The target is a signal transduction histidine kinase from Nonomuraea, possibly a single domain of it.

Target sequence: MRGGRSLAETLGEDLDEWSARTGITVETWALPDHDVPPRLADGIRRALREALANVERFSRPRVVSVAITVSPSGLRMTVADDGEGTGWELAGLRAVFAELGGRVSANHLPGQGTTLTGVVARAR

Starting nanobody, numbered sequentially along the chain: QVQLVESGGGSVQAGGSLRLSCAASGSDVEDLNFGWYRQAPGKQRELVAAILDNNFTGYADFVKGRFTISRDNAKNTVYLQMNSLKPEDTAVYYCKAFENDFGNGRTFLAYWGQGTQVTVSS

Folding the sequences together gives this model.
């Protein structure tokens, strides 16, 4: 590994590996443009892993879109797919977001796909 | 119901510039996430640039700073400024929008425009 990897590089690699293994196309809309404290970085990676596991297992889409941003107001994560599956298992995602002090939900619209969203507000 | 109408496509020589517009109705553009996509003949549709409702932007590696996405809330329009165009940028360009559900439990639809042709000749 060349020097230290940024959070964006790490998340990008996670997405590439997942995409290559599953055959599902990943559209990356946004990744964090700066590094964050290790605990938050680990939480983001775990949350992404849990979200992608749900996409793979329950949605079976052709495409998933990912947006992950960190700003002074906090973390925002969106994972949206075009799959038809339902029956998502959110307990793992809820646990990760609860540990970070945030919340998460998923909404499915038949014929359109599922959108998973999570937020962690920044403490002052 | 959100509706998206693209415009600004056309023919241009390599090295030239074009600005695409995606005019929205039925919702405010500041409340939506937008992506510009393109599809060349015989290829898969691919994301080119995105702007989120929190103003974060993202770009595909193949644009390498040649394209800029922006939003004008007063005109309810999202733009894609395309500079230093290359023949491989020739494609139909589409605008896509979707709403965020940041824990509110609401279901939102994705919306697509009909596309606008961009042709770059050498």
């Amino acid at each position: 590994m060349r020097g230290g990897r940024s959070l964006a590089e790490t998340l990008g690699e996670d997405l590439d590996e997942w995409s290559a293994r599953t055959g599902i196309t990943v559209e990356t809309w946004a990744l964090p443009d700066h590094d964050v404290p290790p605990r938050l970085a680990d939480g983001i990676r775990r949350a992404l892993r849990e979200a992608l596991a749900n996409v793979e297992r329950f949605s079976r889409p052709r495409v998933v879109s990912v947006a992950i941003t960190v700003s002074p107001s906090g973390l925002r994560m969106t994972v949206a797919d075009d799959g038809e599956g339902t029956g998502w298992e959110l307990a793992g995602l809820r646990a990760v977001f609860a540990e970070l002090g945030g919340r998460v939900s998923a909404n499915h619209l038949p014929g359109q796909g599922t959108t998973l969203t999570g937020v962690v507000a920044r403490a002052r | 119901q959100v509706q998206l109408v693209e415009s600004g496509g056309g023919s241009v020589q390599a090295g030239g510039s074009l600005r695409l517009s995606c005019a929205a109705s039925g919702s405010d553009v500041e409340d939506l996430n937008f992506g510009w996509y393109r599809q060349a003949p015989g290829k898969q549709r691919e994301l080119v640039a995105a702007i989120l409702d929190n103003n974060f932007t993202g770009y595909a590696d193949f644009v390498k700073g040649r394209f800029t996405i922006s939003r004008d809330n007063a005109k309810n329009t999202v733009y894609l400024q395309m500079n230093s165009l290359k023949p491989e940028d020739t494609a139909v360009y589409y605008c896509k929008a979707f709403e965020n559900d940041f824990g509110n439990g609401r279901t939102f639809l994705a919306y697509w425009g009909q596309g606008t042709q961009v042709t770059v000749s050498s």

All structures and outcomes here are computed rather than measured, so they may not hold in an experiment.

What happens with G58V, a mutation in the binder's CDR2, where Gly58 only grazes the target's Trp29?

Prediction: Computed binding goes down sharply from the starting design, which remains the reference. The variant has no reliable placement on the target, so there are no new contacts to read. A branched valine may need room, or a backbone shape, that this glycine site cannot offer.

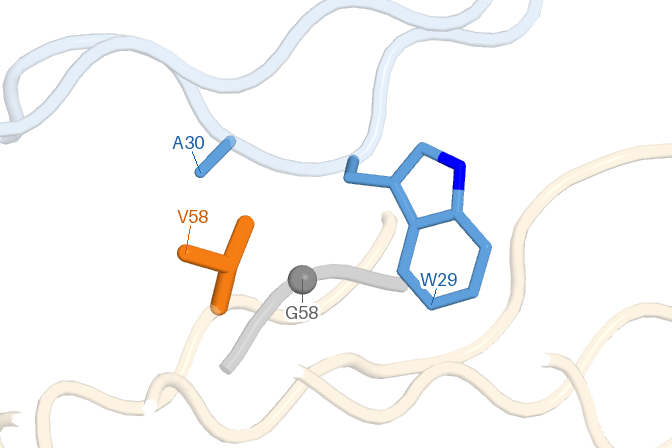
G58V beside target Trp29 and Ala30, with the old side chain in gray, the new one in orange and target residues in blue. Each close-up shows one of several predicted models, with close polar atoms joined by dashes; the text goes by what most predictions agree on, which may be fewer bonds.

What about F34V in CDR1, where the binder's Phe34 has only a glancing contact with target Trp29?

Prediction: The variant comes out ahead and becomes the reference. Val34 is just as marginal a contact, but binder Asn100 gains a hydrogen bond to target Thr78. The benefit is probably indirect, with the smaller side chain letting the loops settle differently.

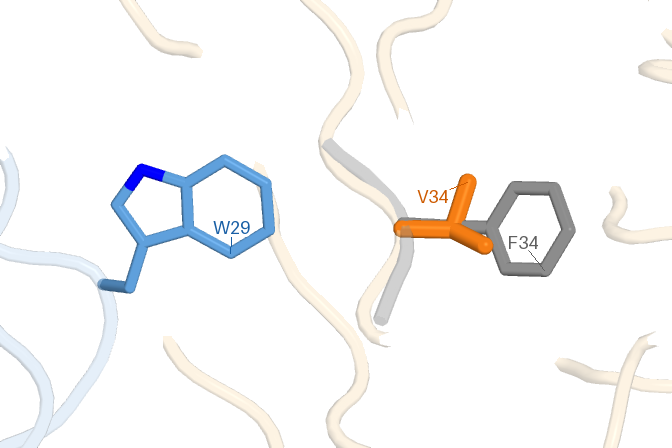
F34V shown with target Trp29.

How do N33W, F56A and F98M fare together? In CDR1, Asn33 rests against target Trp29; in CDR2, Phe56 lies on target Thr69 and Ser71; and in CDR3, Phe98 meets target Trp29 and Thr78.

Prediction: Computed binding goes up, and all three mutations enter the reference. The binder shifts, with Trp33 spanning target Trp29, Ala67 and Thr78. Met98 keeps target Trp29, Ala56 just brushes Thr69, and binder Phe108 now reaches Thr78. Binder Leu52 leaves target Ala67, and the hydrogen bonds from Asn100 and Asp101 to target Thr78 and Thr117 disappear. The broad tryptophan ring may repay these losses by covering more of the target's strands, though no mutation is tested alone.

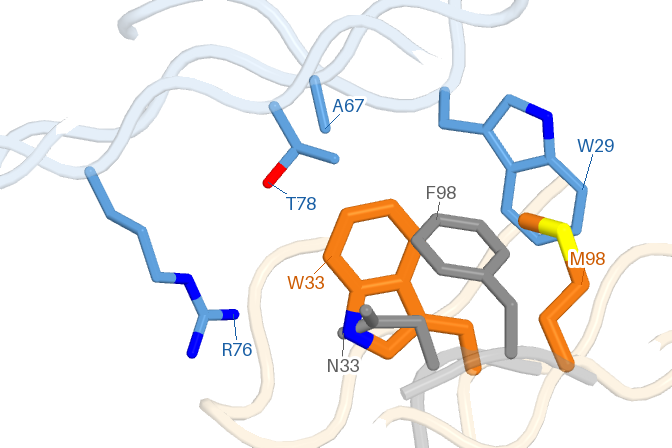
N33W and F98M with target Trp29, Ala67, Arg76 and Thr78.

What does G35N do in CDR1, where Gly35 sits at the very edge of contact with target Trp29?

Prediction: This variant falls far behind the reference, and no dependable binding arrangement emerges. Because the mutation comes alone, the loss belongs to position 35. Glycine's lack of a side chain plausibly leaves the space that the target's tryptophan needs.

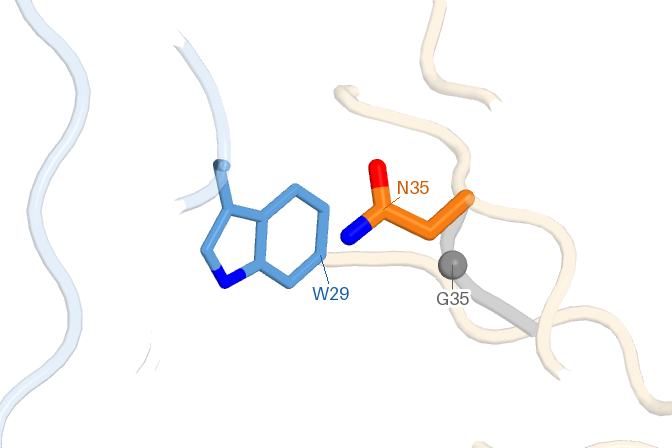
G35N next to target Trp29.

Suppose G35M is paired with A50W in CDR2: what follows? Binder Gly35 skims target Trp29, while Ala50 sits against it.

Prediction: Computed binding drops steeply, with no convincing complex, and the reference stands. Two bulky side chains may fill the hollow that receives Trp29, although their effects cannot be separated.

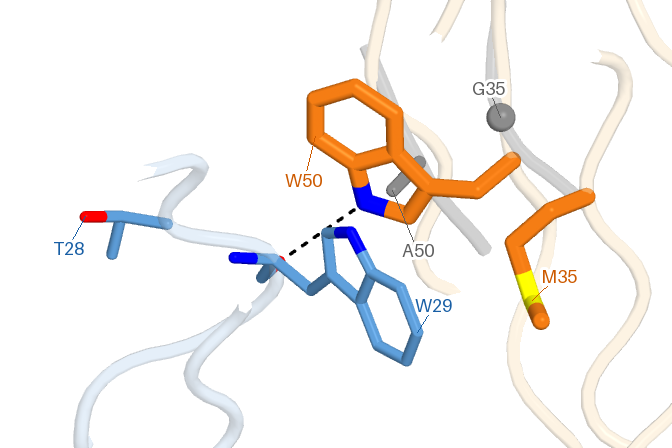
A50W and G35M with target Thr28 and Trp29.

Where does G35L lead when joined by T107V in CDR3? Gly35 lightly touches target Trp29, and the binder's Thr107 lies against the target's Asn107 and Thr114.

Prediction: The pair comes out far behind and is dropped. The binder finds no trustworthy position on the target. Given the result for G35N, crowding at position 35 is the likelier cause, which leaves the effect of Val107 open.

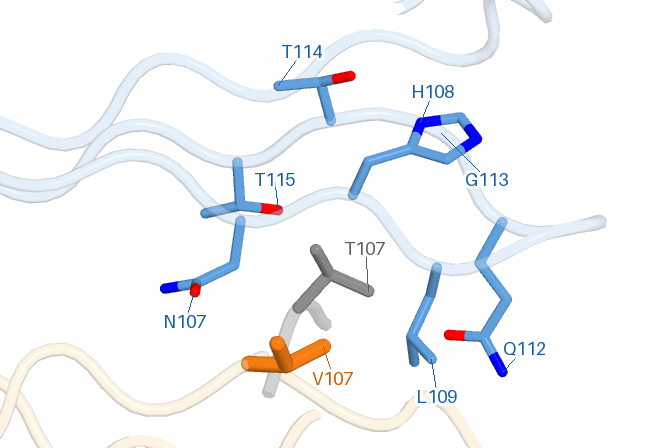
T107V among target Asn107, His108, Leu109 and Gln112 through Thr115.

What comes of D101T and R106G, when neither Asp101 nor Arg106 in CDR3 holds a lasting contact with the target?

Prediction: Computed binding rises, making this the new reference. Thr101 still has no regular partner, but Gly106 forms a backbone hydrogen bond to target Asn107. Binder Lys96 gains a salt bridge with target Glu27, and binder Phe102 settles onto target Ser105 and Ala106. Glycine allows backbone angles that other residues resist, so the pair may work by reshaping the loop.

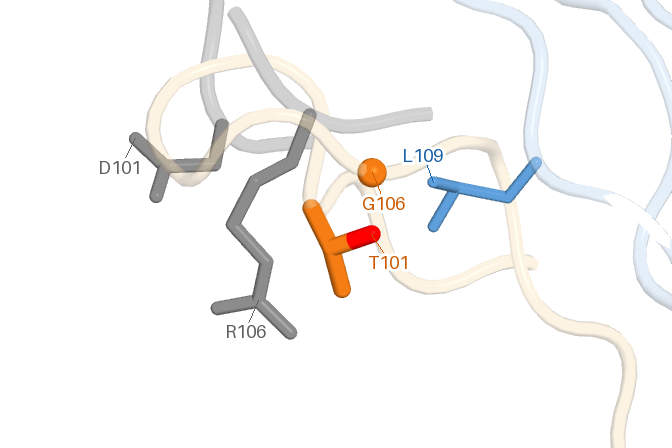
R106G and D101T with target Leu109.

How does CDR3 respond to K96E, T107W and F108R? Lys96 pairs with target Glu27 and touches Trp29. Thr107 hydrogen bonds to target Gln112 and contacts Thr114 and Thr115. Phe108 rests on target Thr78 and Thr115, with a backbone hydrogen bond to the latter.

Prediction: The variant lands far behind the reference. Glu96 still touches target Trp29 but puts a negative charge beside Glu27, and Trp107 merely grazes target Thr78, Ala80 and Thr115. Arg108 moves to target Gln112 and Gly113, hydrogen bonding to the Gln112 backbone. Binder Phe102 loses target Ser105, Ala106 and its backbone bond to Asn107. Turning an attraction into a repulsion is a likely cost, perhaps compounded by a displaced loop.

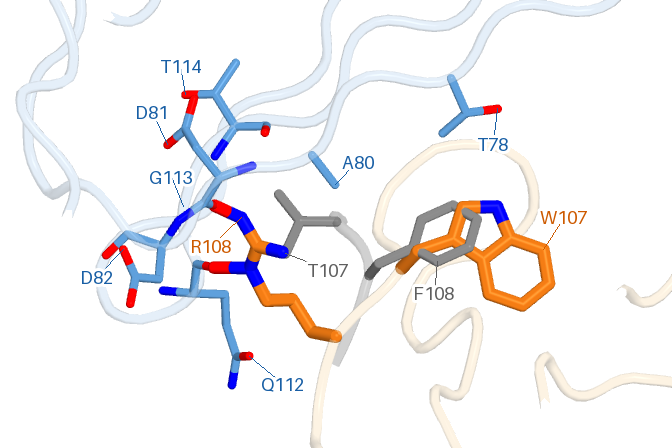
F108R and T107W with target residues including Thr78, Ala80, Gln112 and Gly113.

Which way do W33L and G105S move things? Binder Trp33 covers target Trp29, Ala67 and Thr78, while Gly105 in CDR3 brushes target Asn107 and Leu109.

Prediction: Computed binding goes down, and the reference is kept. Leu33 reaches only target Trp29, and Ser105 skims Asn107. Binder Leu52 picks up target Ala67, and Phe102 trades target Ala106 for Arg103 and Val104, but binder Lys96 loses both Glu27 and Trp29. Leucine seems too small to replace the flat ring, though the serine may share the blame.

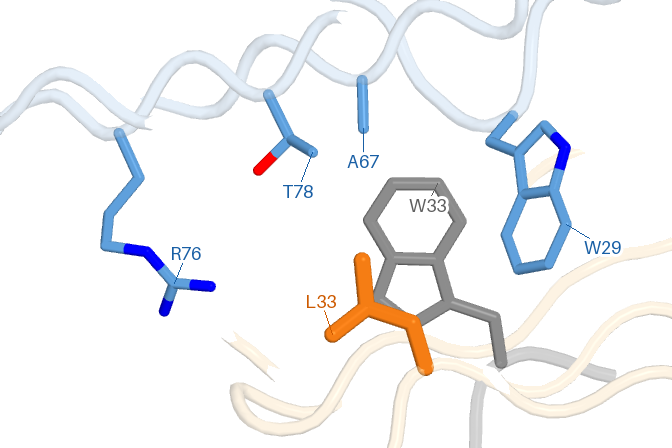
W33L with target Trp29, Ala67, Arg76 and Thr78.

What is the effect of W33K, G35S and L52I? All three binder positions border target Trp29, Gly35 only faintly. Trp33 also meets target Ala67 and Thr78, and Leu52 in CDR2 meets target Ala30.

Prediction: The variant trails the reference by a wide margin and has no well-defined bound position. Trading an aromatic ring for a charged chain while adding a side chain at position 35 could spoil the fit around Trp29, but no contacts are available to confirm this.

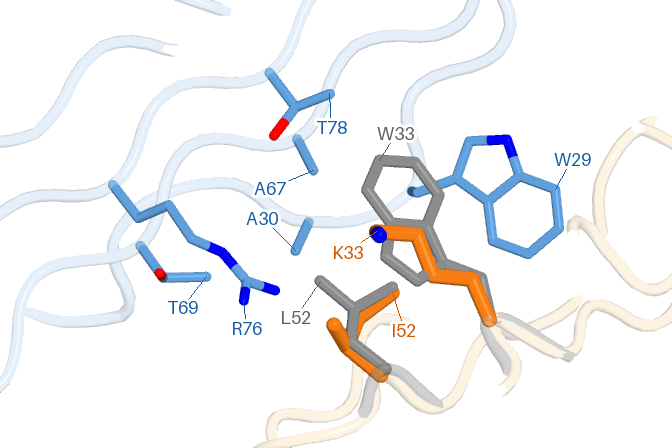
W33K and L52I, laid onto the reference's pose, with target Trp29, Ala30, Ala67, Thr69, Arg76 and Thr78.

And if the mutations are D53F and G106L? Asp53 in CDR2 forms a salt bridge with target Arg76, and binder Gly106 has its backbone hydrogen bond to target Asn107.

Prediction: There is a large fall in computed binding, so neither is carried forward. Phe53 finds no stable partner, and Leu106 only brushes target Ser105, Asn107 and Thr115. Binder Asn54 comes away from target Arg76, and Phe102 from target Ser105 and Ala106. Specific polar interactions appear to have been exchanged for hydrophobic bulk that finds little to cover.

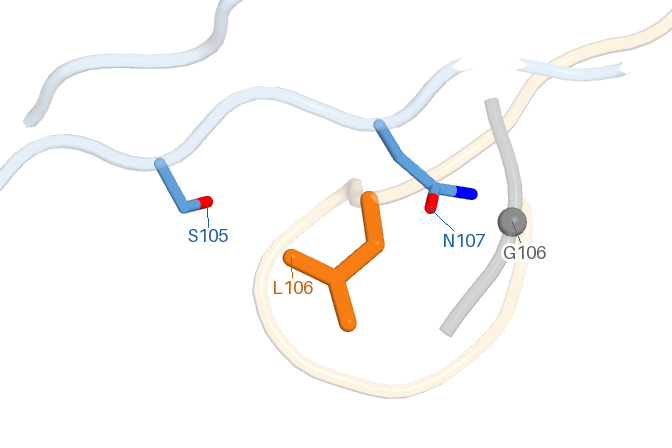
G106L with target Ser105 and Asn107, the reference binder laid onto the variant's pose.

What should we expect from A56L, F102K and T107F? Binder Ala56 scarcely reaches target Thr69. Phe102 lies across target Ser105, Ala106, Asn107, Thr115 and Thr117, with a backbone hydrogen bond to Asn107. Thr107 bonds to target Gln112 and touches Thr114 and Thr115.

Prediction: This combination comes out far behind, leaving the reference unchanged. Leu56 does press on target Thr69, and Phe107 on target Asn107, His108 and Leu109, but Lys102 holds no consistent contact. The backbone bonds from binder Gly106 and Phe108 to target Asn107 and Thr115 also go. A loosened CDR3 probably outweighs the new packing.

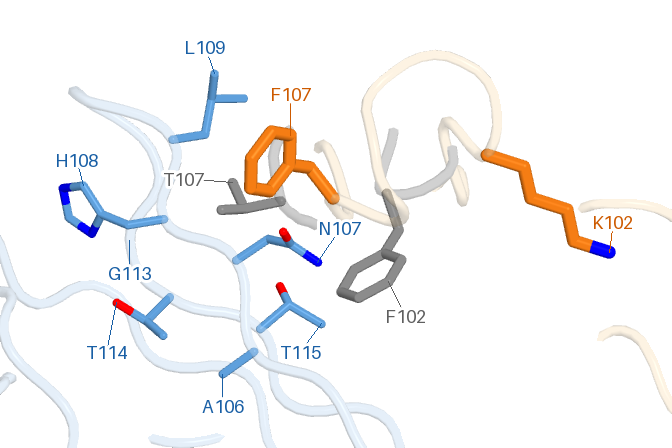
T107F and F102K with target Ala106 through Leu109 and Gly113 through Thr115.

How do the CDR1 neighbours V34Y and G35L behave, given that Val34 and Gly35 each make only slight contact with target Trp29?

Prediction: Computed binding goes far down from the reference, and no credible complex forms. The result matches every earlier replacement of Gly35, although tyrosine may also undo what the smaller valine gained at position 34.

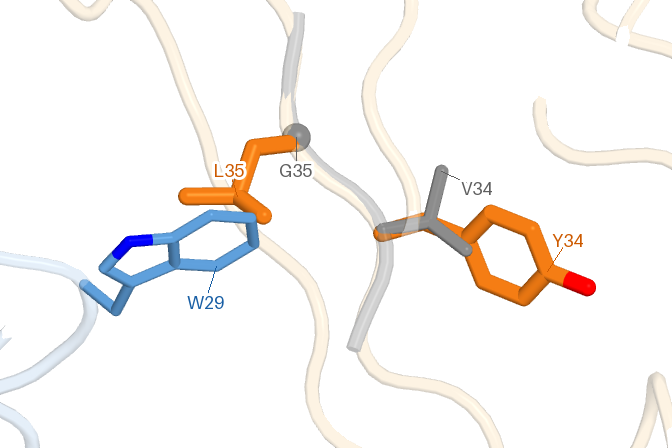
G35L and V34Y, laid onto the reference's pose, beside target Trp29.

What do E99K, T107V and F108L do to CDR3? Glu99 has no persistent target contact. Thr107 hydrogen bonds to target Gln112 and meets Thr114 and Thr115, while Phe108 lies on target Thr78 and Thr115 and makes a backbone bond to Thr115.

Prediction: The variant comes out ahead and takes over as the reference. Lys99 stays unengaged, Val107 nestles against target Asn107, His108 and Leu109, and Leu108 contacts target Ala80 and Thr115 while keeping the backbone bond. Binder Gly105 gains a backbone bond to target Asn107, as Phe102 gives up its own along with its packing on Ser105 and Ala106. Moderate hydrophobic side chains may fit these strands well, though the credit cannot be divided. Valine's presence here also suggests that G35L drove the earlier loss involving T107V.

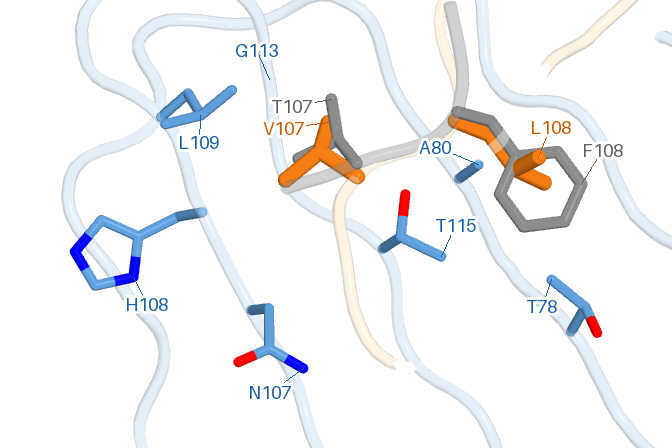
T107V and F108L with target residues including Thr78, Ala80, Asn107, His108, Leu109 and Thr115.

What results from A50F and D53K in CDR2, where Ala50 touches target Trp29 and Asp53 pairs with target Arg76?

Prediction: Computed binding goes down heavily, and the reference holds. Phe50 contacts target Trp29 and Ala30, but Lys53 has no steady partner. Binder Asn54 loses its hydrogen bond to target Thr69 and its contact with Arg76, and Ala56 also leaves Thr69. As with D53F, the missing salt bridge is a plausible cause, and the larger ring may push CDR2 away as well.

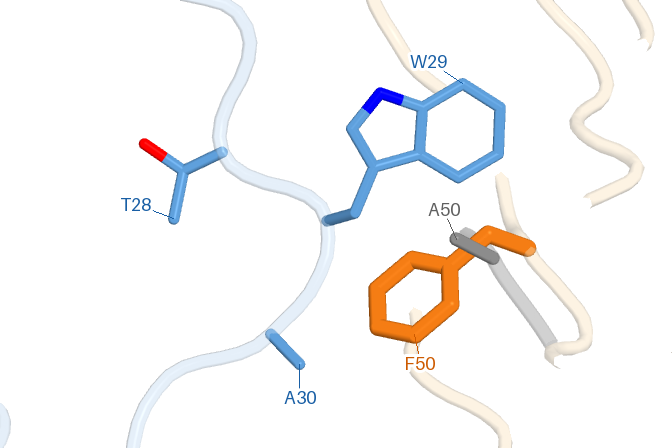
A50F with target Thr28, Trp29 and Ala30.

The best design overall carries N33W, F34V, F56A, F98M, E99K, D101T, R106G, T107V and F108L. It comes out far ahead of the start in the prediction, with a confidently modelled interface.

Final sequence: QVQLVESGGGSVQAGGSLRLSCAASGSDVEDLWVGWYRQAPGKQRELVAAILDNNATGYADFVKGRFTISRDNAKNTVYLQMNSLKPEDTAVYYCKAMKNTFGNGGVLLAYWGQGTQVTVSS

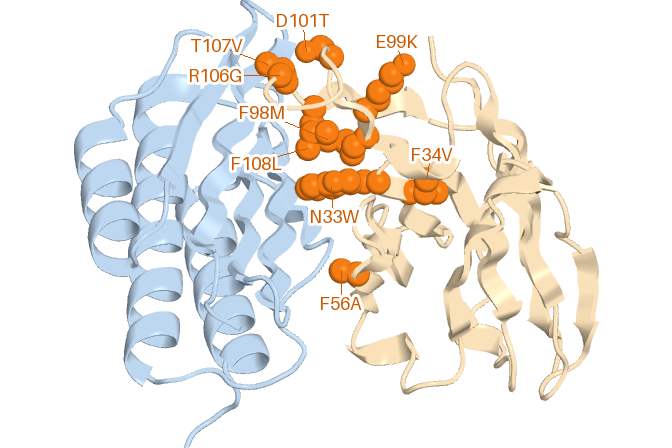
The whole final complex, with the target in pale blue, the binder in pale orange and side chains that differ from the start as orange spheres.

So what does this target want from a binder? The predictions favor a largely hydrophobic cradle for its Trp29, built from binder Trp33, Tyr37, Leu47, Ala50, Leu52, Met98 and the chain of Lys96. Position 33 appears to suit a broad aromatic ring, and position 34 does better with valine than phenylalanine. Space seems to matter too: every variant that enlarges Gly35, Gly58 or Ala50 falls far behind, although Ala50 is never changed alone.

Around that cradle, the predictions favor matched polar partners: binder Lys96 and Tyr37 for target Glu27, Asp53 for target Arg76, and Asn54 for target Thr69. In CDR3 they favor glycines at 105 and 106, moderate hydrophobic side chains at 107 and 108, and backbone hydrogen bonds to target Asn107 and Thr115. On evidence drawn mostly from combined mutations, the things to avoid are crowding target Trp29, removing or reversing the charges that face Glu27 and Arg76, and CDR3 changes that pull its backbone off the target's strands.